A phenylalanine near the C terminus of the target, a winged helix-turn-helix domain-containing protein from Nocardioides, lies where a largely nonpolar loop joins several helices to form the site for a designed nanobody. All structures and effects described here come from computation, not measurement.

Target sequence: MTRKRVSSTSGSTSSTTRRTSSTRVPGAPAKPPVVHRRTPTVEFKPFILLLLQEAGGEREADLLYDELPERMSEQMRPGDHETGPTGELRWRTAARKARKELADEGFVQAPQPGVLELTDRGRALPPVFDV

Starting nanobody: QVQLVESGGGLVQAGGSLRLSCAASGFTSSIAFGWWYRQAPGKEREWVAAIYADGTLRWYADSVKGRFTISRDNAKNTVYLQMNSLKPEDTAVYYCNVHLRVTARKIRSYWGQGTQVTVSA

Predicted starting complex, target first:
């Protein structure tokens, strides 16, 4: 019997065996390095929170996800635009996982089908990005 | 011009500790998010830890949870990574990344040059 120590629970952005983007880090400081083939799930979390905060704490889920690529344009990686086995874009799959992790952490909930909402704990969070 | 400077790297024996700093300068807004990544020789760069705005939320990769603590000092625009119980597999170049709001709708990402951490057996 093979014991599998898969730390796919809380806090992990790679809870599955999916490959991350393969990149080489150049030494040039002026150019951002190509780090990941696909954007890690954790990077979606602040933008999901941002979009809920901007909407007053509640928003239609599909509209929120549709806005993410524009708002996260500097985080998006080439592999995000690939499709998975079901035909869903990889970034959208990662965003849904990020939303689930925020829900497990107690910051987001679904008061009804197709709607995302900040919990009381989520509403207590400070603004994600101040100016 | 925005600059990020990592520091605190070095050579340490297994079981030891290091504290990395990422000092951000060249802008007037606060750091929106602080991130630490690392890249070991021959491997892809991987995410290590993240801190939300004022430190209310902190996230860690499973490989470092319980050993590393991310924190920040808002007055100094600095993000920290306290690394305890270091293992040889923590050997890597560590990079910080910060996100800043530069317009009402635009969030821009900035990277440091990296600091070497070497953990000897």
């Amino acid at each position: 019997m093979t014991r599998k120590r898969v730390s796919s629970t809380s806090g992990s952005t790679s809870s599955t065996t999916r490959r991350t983007s393969s990149t080489r880090v150049p030494g040039a400081p002026a150019k951002p390095p190509v780090v990941h083939r696909r954007t890690p799930t954790v990077e979606f979390k602040p933008f999901i929170l941002l979009l809920l905060q901007e909407a007053g704490g509640e928003r239609e889920a599909d509209l929120l996800y549709d806005e993410l690529p524009e708002r996260m344009s500097e985080q998006m990686r080439p592999g995000d635009h690939e499709t998975g086995p079901t035909g869903e874009l990889r970034w959208r799959t990662a965003a849904r996982k990020a939303r689930k992790e925020l829900a497990d952490e107690g910051f987001v909930q679904a008061p009804q089908p197709g709607v995302l909402e900040l919990t009381d704990r989520g509403r207590a969070l400070p603004p994600v990005f101040d100016v | 011009q925005v600059q990020l400077v990592e520091s605190g790297g070095g050579l340490v024996q297994a079981g030891g500790s290091l504290r990395l700093s990422c000092a951000a300068s060249g802008f007037t807004s606060s750091i929106a998010f602080g991130w630490w990544y690392r890249q070991a020789p021959g491997k892809e760069r991987e995410w290590v830890a993240a801190i939300y705005a004022d430190g209310t939320l902190r996230w860690y990769a499973d490989s470092v949870k319980g050993r590393f603590t991310i924190s920040r000092d808002n007055a100094k625009n600095t993000v920290y990574l306290q690394m305890n119980s270091l293992k040889p597999e923590d050997t890597a170049v560590y990079y910080c990344n910060v996100h800043l709001r530069v317009t009402a709708r635009k969030i821009r990402s900035y990277w440091g040059q990296g600091t070497q951490v070497t953990v000897s057996a």

Initially, the binder's CDR3 sets Ile107 against this residue, target Phe129, and against target Phe47. In CDR2, Leu57 rests on target Phe107 and Leu125, while Trp59 joins Trp35 of CDR1 on the target helix bearing Val42. Each variant is compared with the template, the best design up to that point, from which it is made.

With Ile31Lys, the binder likely ranks above the starting template. Ile31 in CDR1 has no consistent partner, whereas the lysine lies against target Asp130 in a shifted pose. A positive side chain plausibly suits this acidic neighbor, although no salt bridge appears. The substitution is kept.

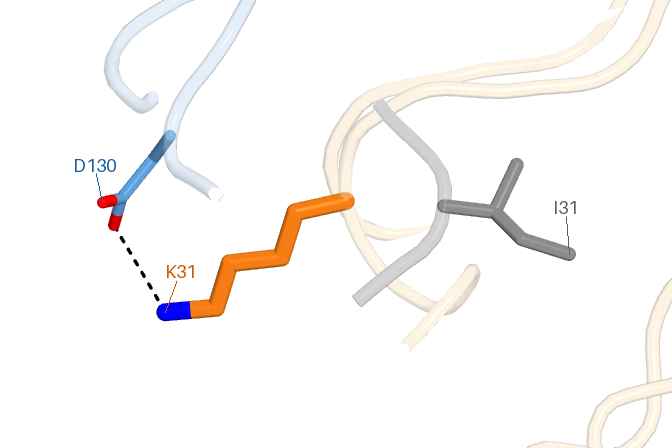
Ile31Lys near target Asp130, with the old binder overlaid on the new pose, the old side chain gray, the new one orange and the target blue. Only one of the repeated predictions is pictured each time, with dashes for its possible hydrogen bonds; a bond that most other predictions lack is treated as absent in the text.

Ala32Leu + Leu100Arg + Ser109Leu is predicted to be neutral for binding. Position 32 in CDR1 stays out of steady contact. In CDR3, position 100 gives up target Val131, while Leu109 retains the backbone hydrogen bond to target Glu74 and adds packing there and on target Gln75. Gains and losses may cancel, and the template is unchanged.

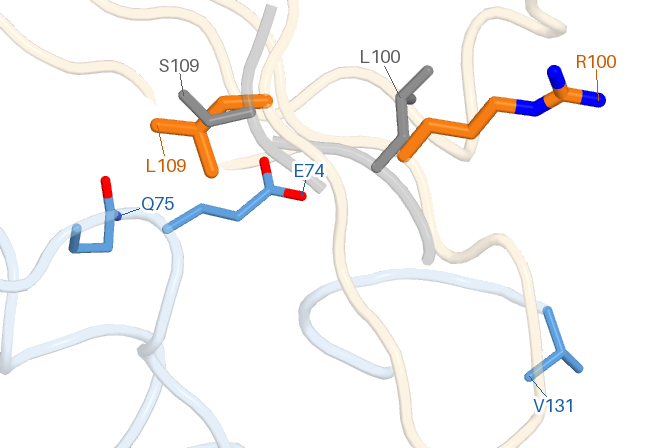
Ser109Leu and Leu100Arg with target Glu74, Gln75 and Val131.

For the Tyr52Leu + Ile107Val variant, the predicted strength of binding grows. The pose shifts, and CDR2 position 52 moves from target Val128 to target Pro46, while Val107 still meets target Phe47 and Phe129. Smaller nonpolar side chains may let the surfaces settle together, but neither substitution can be credited alone. Both enter the template.

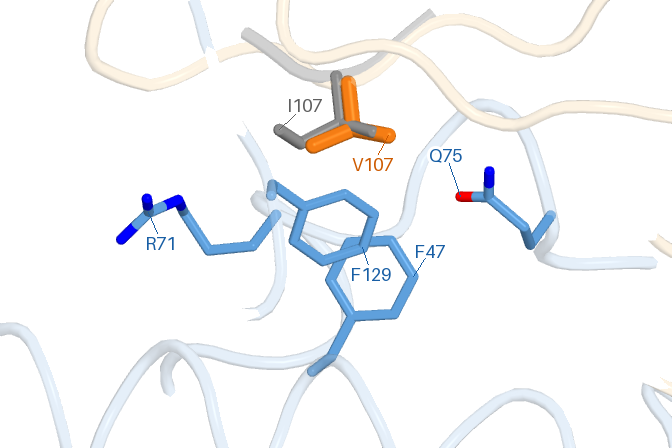
Ile107Val with target Phe47, Arg71, Gln75 and Phe129.

With Trp59Asn, the binder likely ranks far below the template. The tryptophan covers target Val42, Lys45 and Pro46 and hydrogen-bonds to target Glu105. Asparagine, in a different pose, bonds to the target's Glu105 backbone and Arg121. These polar links apparently cannot replace the broad indole surface, so Trp59 stays.

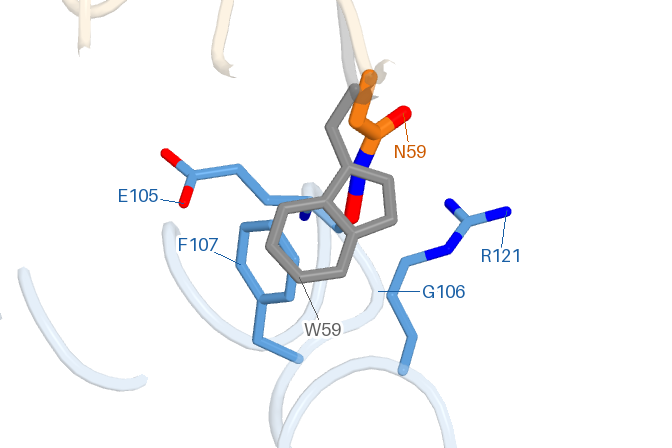
Trp59Asn near target Glu105 and Arg121, with the old binder overlaid on the new pose.

The computed effect of Thr56Asn is strongly unfavorable for binding. Thr56 in CDR2 leans on target Leu125, but asparagine finds no lasting contact, perhaps because it offers less nonpolar surface. The pose shifts, separating binder Arg101 from target Val131 and breaking the hydrogen bond from binder His99 to target Glu43. The substitution is dropped.

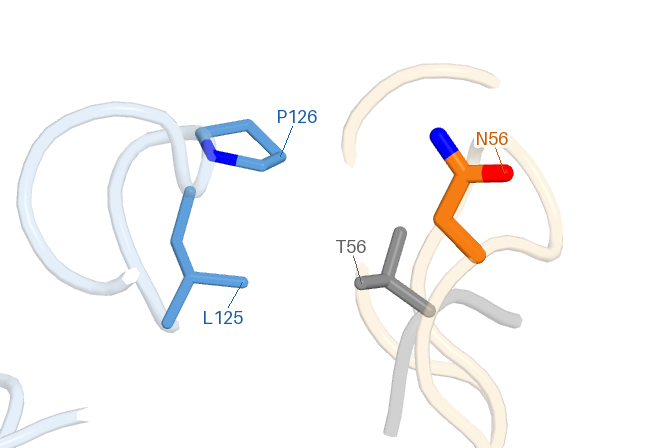
Thr56Asn beside target Leu125 and Pro126.

For the Leu57Val variant, the expected strength of binding shrinks. Leucine spans target Phe107 and Leu125, whereas valine reaches only the former. This hydrophobic patch seems to reward leucine's reach and shape, and the template retains it.

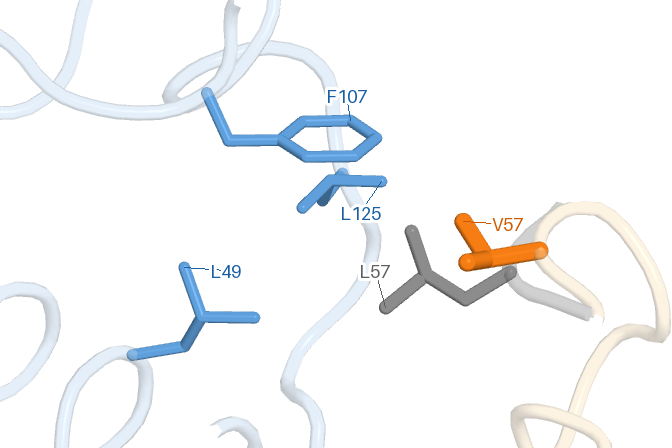
Leu57Val with target Leu49, Phe107 and Leu125.

With Phe33Arg + Leu57Val, the binder likely ranks below the template. In CDR1, Arg33 gives up packing against target Phe129 but forms a salt bridge to target Asp130 and hydrogen bonds to the target backbone at Pro127 and Val128. Val57 again misses target Leu125. Because Leu57Val is unfavorable alone, the arginine's own effect is unclear; neither is kept.

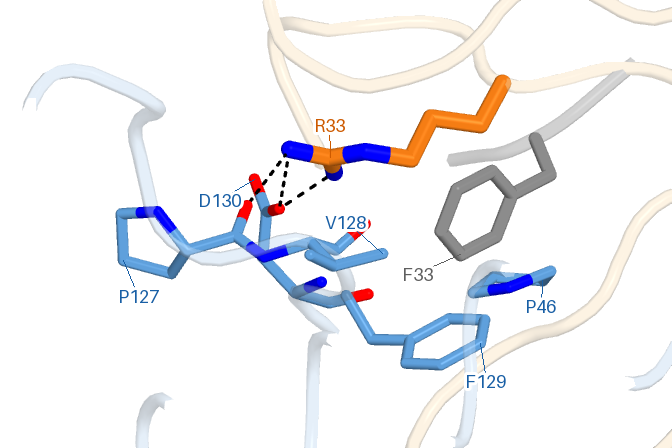
Phe33Arg with target Pro46 and the stretch from Pro127 to Asp130.

Lys31Asn + Leu100Val + Arg101Lys has a neutral predicted effect on binding. Position 31 leaves target Asp130 for target Pro127, and Val100 only grazes target Val131. In CDR3, Lys101 preserves the salt bridge to target Glu54 and adds one to target Asp130, but packs less widely than arginine. Contacts seem merely redistributed, and the template stands.

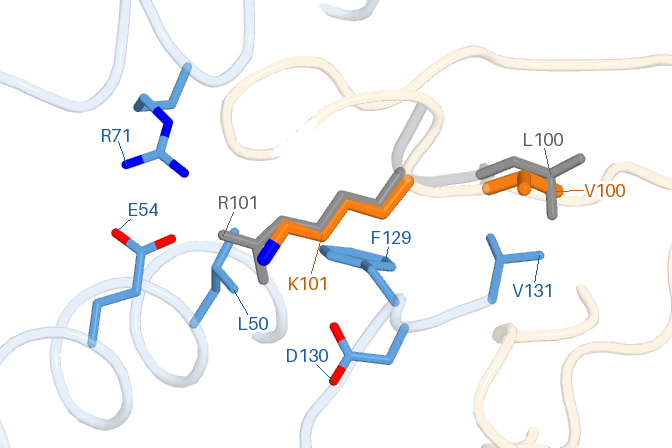
Arg101Lys and Leu100Val near target Glu54, Phe129, Asp130 and Val131.

For the Ser30Asp + Leu52Pro + Arg108Ser variant, the modelled strength of binding shrinks sharply. None of the new residues holds a steady contact: position 52 loses target Pro46, and CDR3 position 108 loses its salt bridge to target Glu74. Asp30 in CDR1 may also be repelled by target Asp130. These causes cannot be separated, and the variant is discarded.

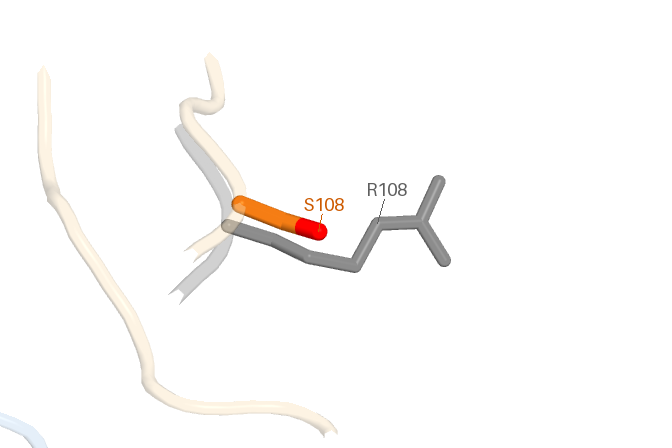
Arg108Ser, with the old binder overlaid on the new pose and no target residue near enough to draw.

With Phe33Ile + Thr56Tyr + Arg108Lys, the binder likely ranks above the template. Ile33 keeps target Phe129 and exchanges target Val128 for Pro46, bridging loop and helix. Position 56 moves from target Leu125 to Pro126, whose ring is a plausible partner for tyrosine. Lys108 still touches target Glu74, though without the salt bridge. All three are carried forward, their separate contributions unresolved.

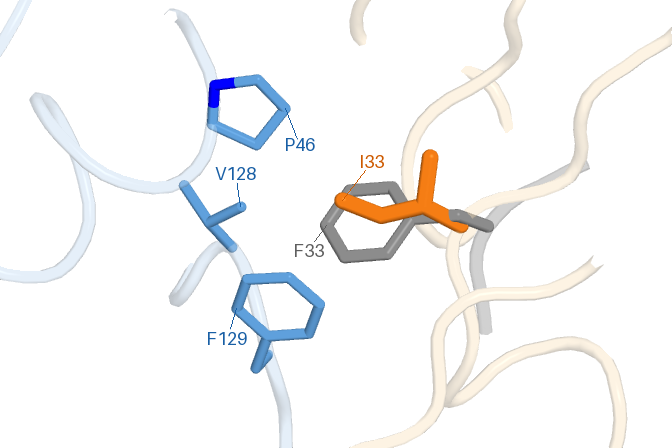
Phe33Ile with target Pro46, Val128 and Phe129.

Ala53Thr + Val107Ile is expected to be neutral for binding. In CDR2, Thr53 replaces a glancing contact with target Val128 by a hydrogen bond to the backbone of target Pro127, with no evident net benefit. Isoleucine, like valine, meets target Phe47 and Phe129, suggesting that either fits. The template remains as it was.

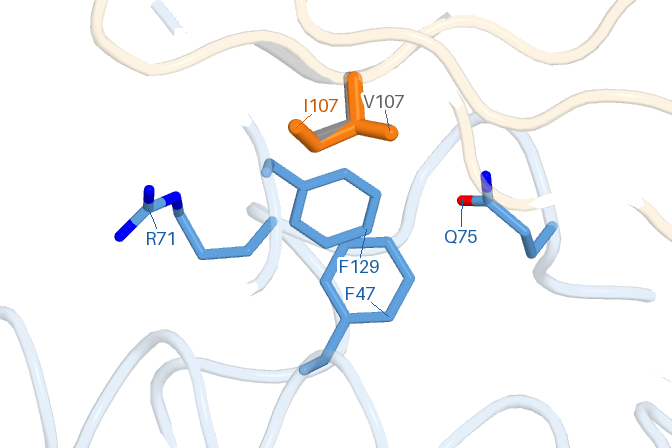
Val107Ile with target Phe47, Arg71, Gln75 and Phe129.

For the Ile33Leu + Trp59His + Val107Leu variant, predicted binding weakens greatly. Both leucines keep their predecessors' partners, but His59 loses target Pro46 and the hydrogen bond to target Glu105. The pose shifts, and binder Arg101 no longer lies against target Phe129. The smaller ring is a plausible cause, though not isolated here. Nothing is retained.

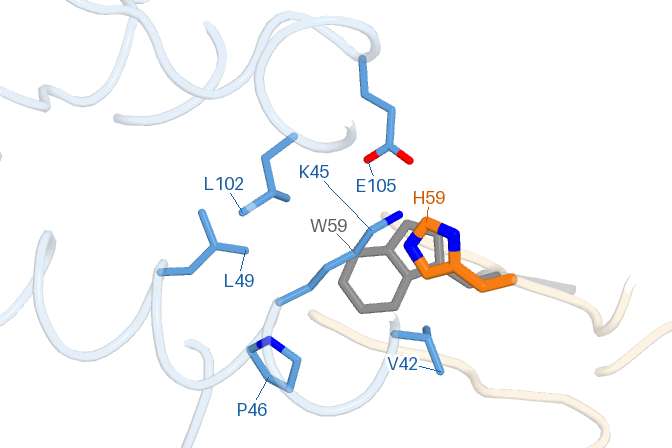
Trp59His near target Val42, Lys45, Pro46 and Glu105.

With Leu52Ile + Leu57Phe + Val107Asn, the binder likely ranks far below the template. Leu52, by now against target Val128, gives way to an isoleucine that only brushes target Leu49. Phe57 loses target Leu125 despite its size, and the polar Asn107 loses target Phe47. Poorer hydrophobic fit at any of these sites could be responsible, and the variant is set aside.

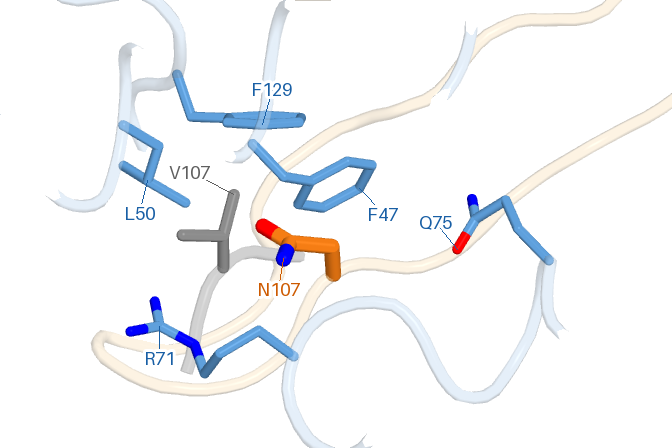
Val107Asn near target Phe47, Leu50 and Phe129.

The modelled effect of Ser109Asn is neutral for binding. Asparagine adds hydrogen bonds to the target's Gln75 and Glu74 backbone, while the bond from its own backbone to target Glu74 persists. The new bonds may only repay the cost of displacing water. Ser109 stays in the template.

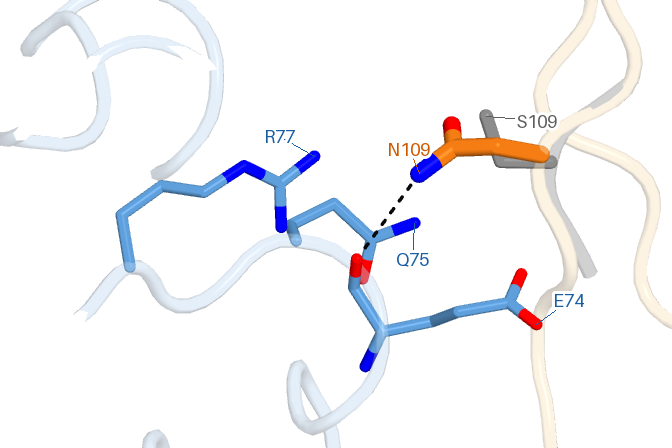
Ser109Asn near target Glu74, Gln75 and Arg77, with the old binder overlaid on the new pose.

For the Tyr56Asp variant, the computed strength of binding shrinks. Aspartate loses the tyrosine's contact with target Pro126 and gains no steady replacement. As with asparagine earlier, a short polar side chain seems ill matched to this nonpolar stretch of loop. Tyr56 is retained.

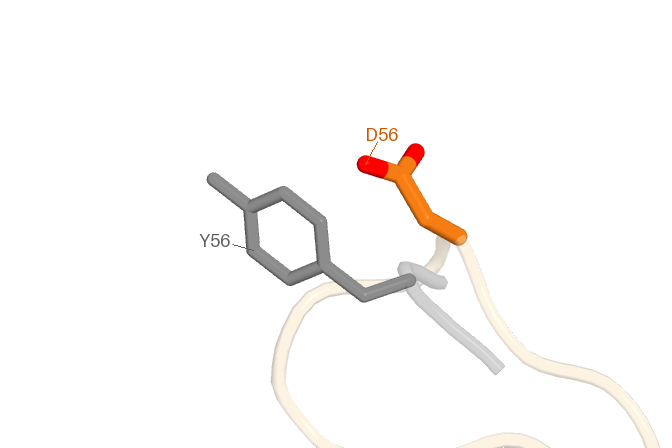
Tyr56Asp, with the old binder overlaid on the new pose and no target residue within drawing range.

With Lys31Leu + Trp59Thr, the binder likely ranks far below the template. Leu31 loses target Asp130, and Thr59 keeps only a faint touch on target Val42 from the tryptophan's whole footprint. Earlier single substitutions at these positions suggest that both losses contribute. Neither substitution is adopted.

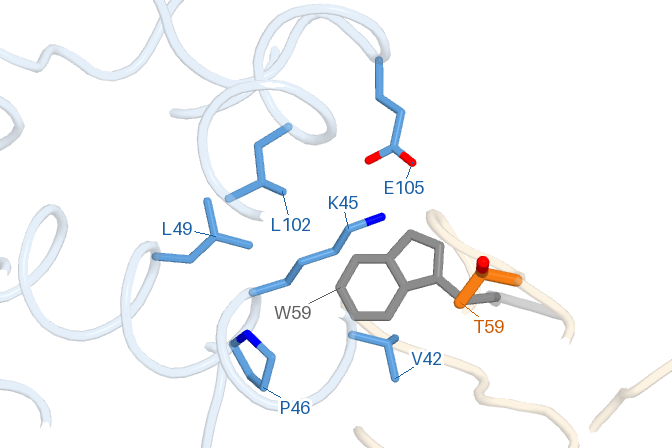
Trp59Thr near target Val42, Lys45, Pro46 and Glu105.

The best design overall carries Ile31Lys + Phe33Ile + Tyr52Leu + Thr56Tyr + Ile107Val + Arg108Lys. It is predicted to bind far better than the starting nanobody, and its interface is modelled with confidence.

Final sequence: QVQLVESGGGLVQAGGSLRLSCAASGFTSSKAIGWWYRQAPGKEREWVAAILADGYLRWYADSVKGRFTISRDNAKNTVYLQMNSLKPEDTAVYYCNVHLRVTARKVKSYWGQGTQVTVSA

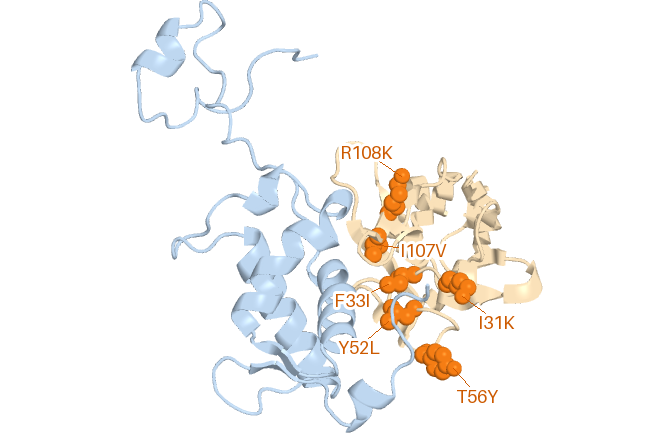
The final complex, with the target pale blue, the binder pale orange and side chains that differ from the start as orange spheres.

For this target, the predictions favor a closely fitted nonpolar center with charged partners around it. Single substitutions give the clearest support to binder Trp59, a broad ring with a hydrogen-bond donor; Leu57, spanning target Phe107 and Leu125; Lys31, beside target Asp130; and tyrosine or threonine at position 56, offering nonpolar surface to the target loop. Combined variants suggest aliphatic residues at the remaining central positions: Ile33, Leu52, and valine or isoleucine at 107. Binder Arg101 pairs with target Glu54, and binder Arg105, never varied, with target Glu67 and Glu70. The predictions disfavor shrinking Trp59, shortening Leu57 and placing asparagine or aspartate at 56, and, less certainly, proline at 52 or a polar residue at 107. In these models, added hydrogen bonds do not make up for lost nonpolar packing at the center of the site.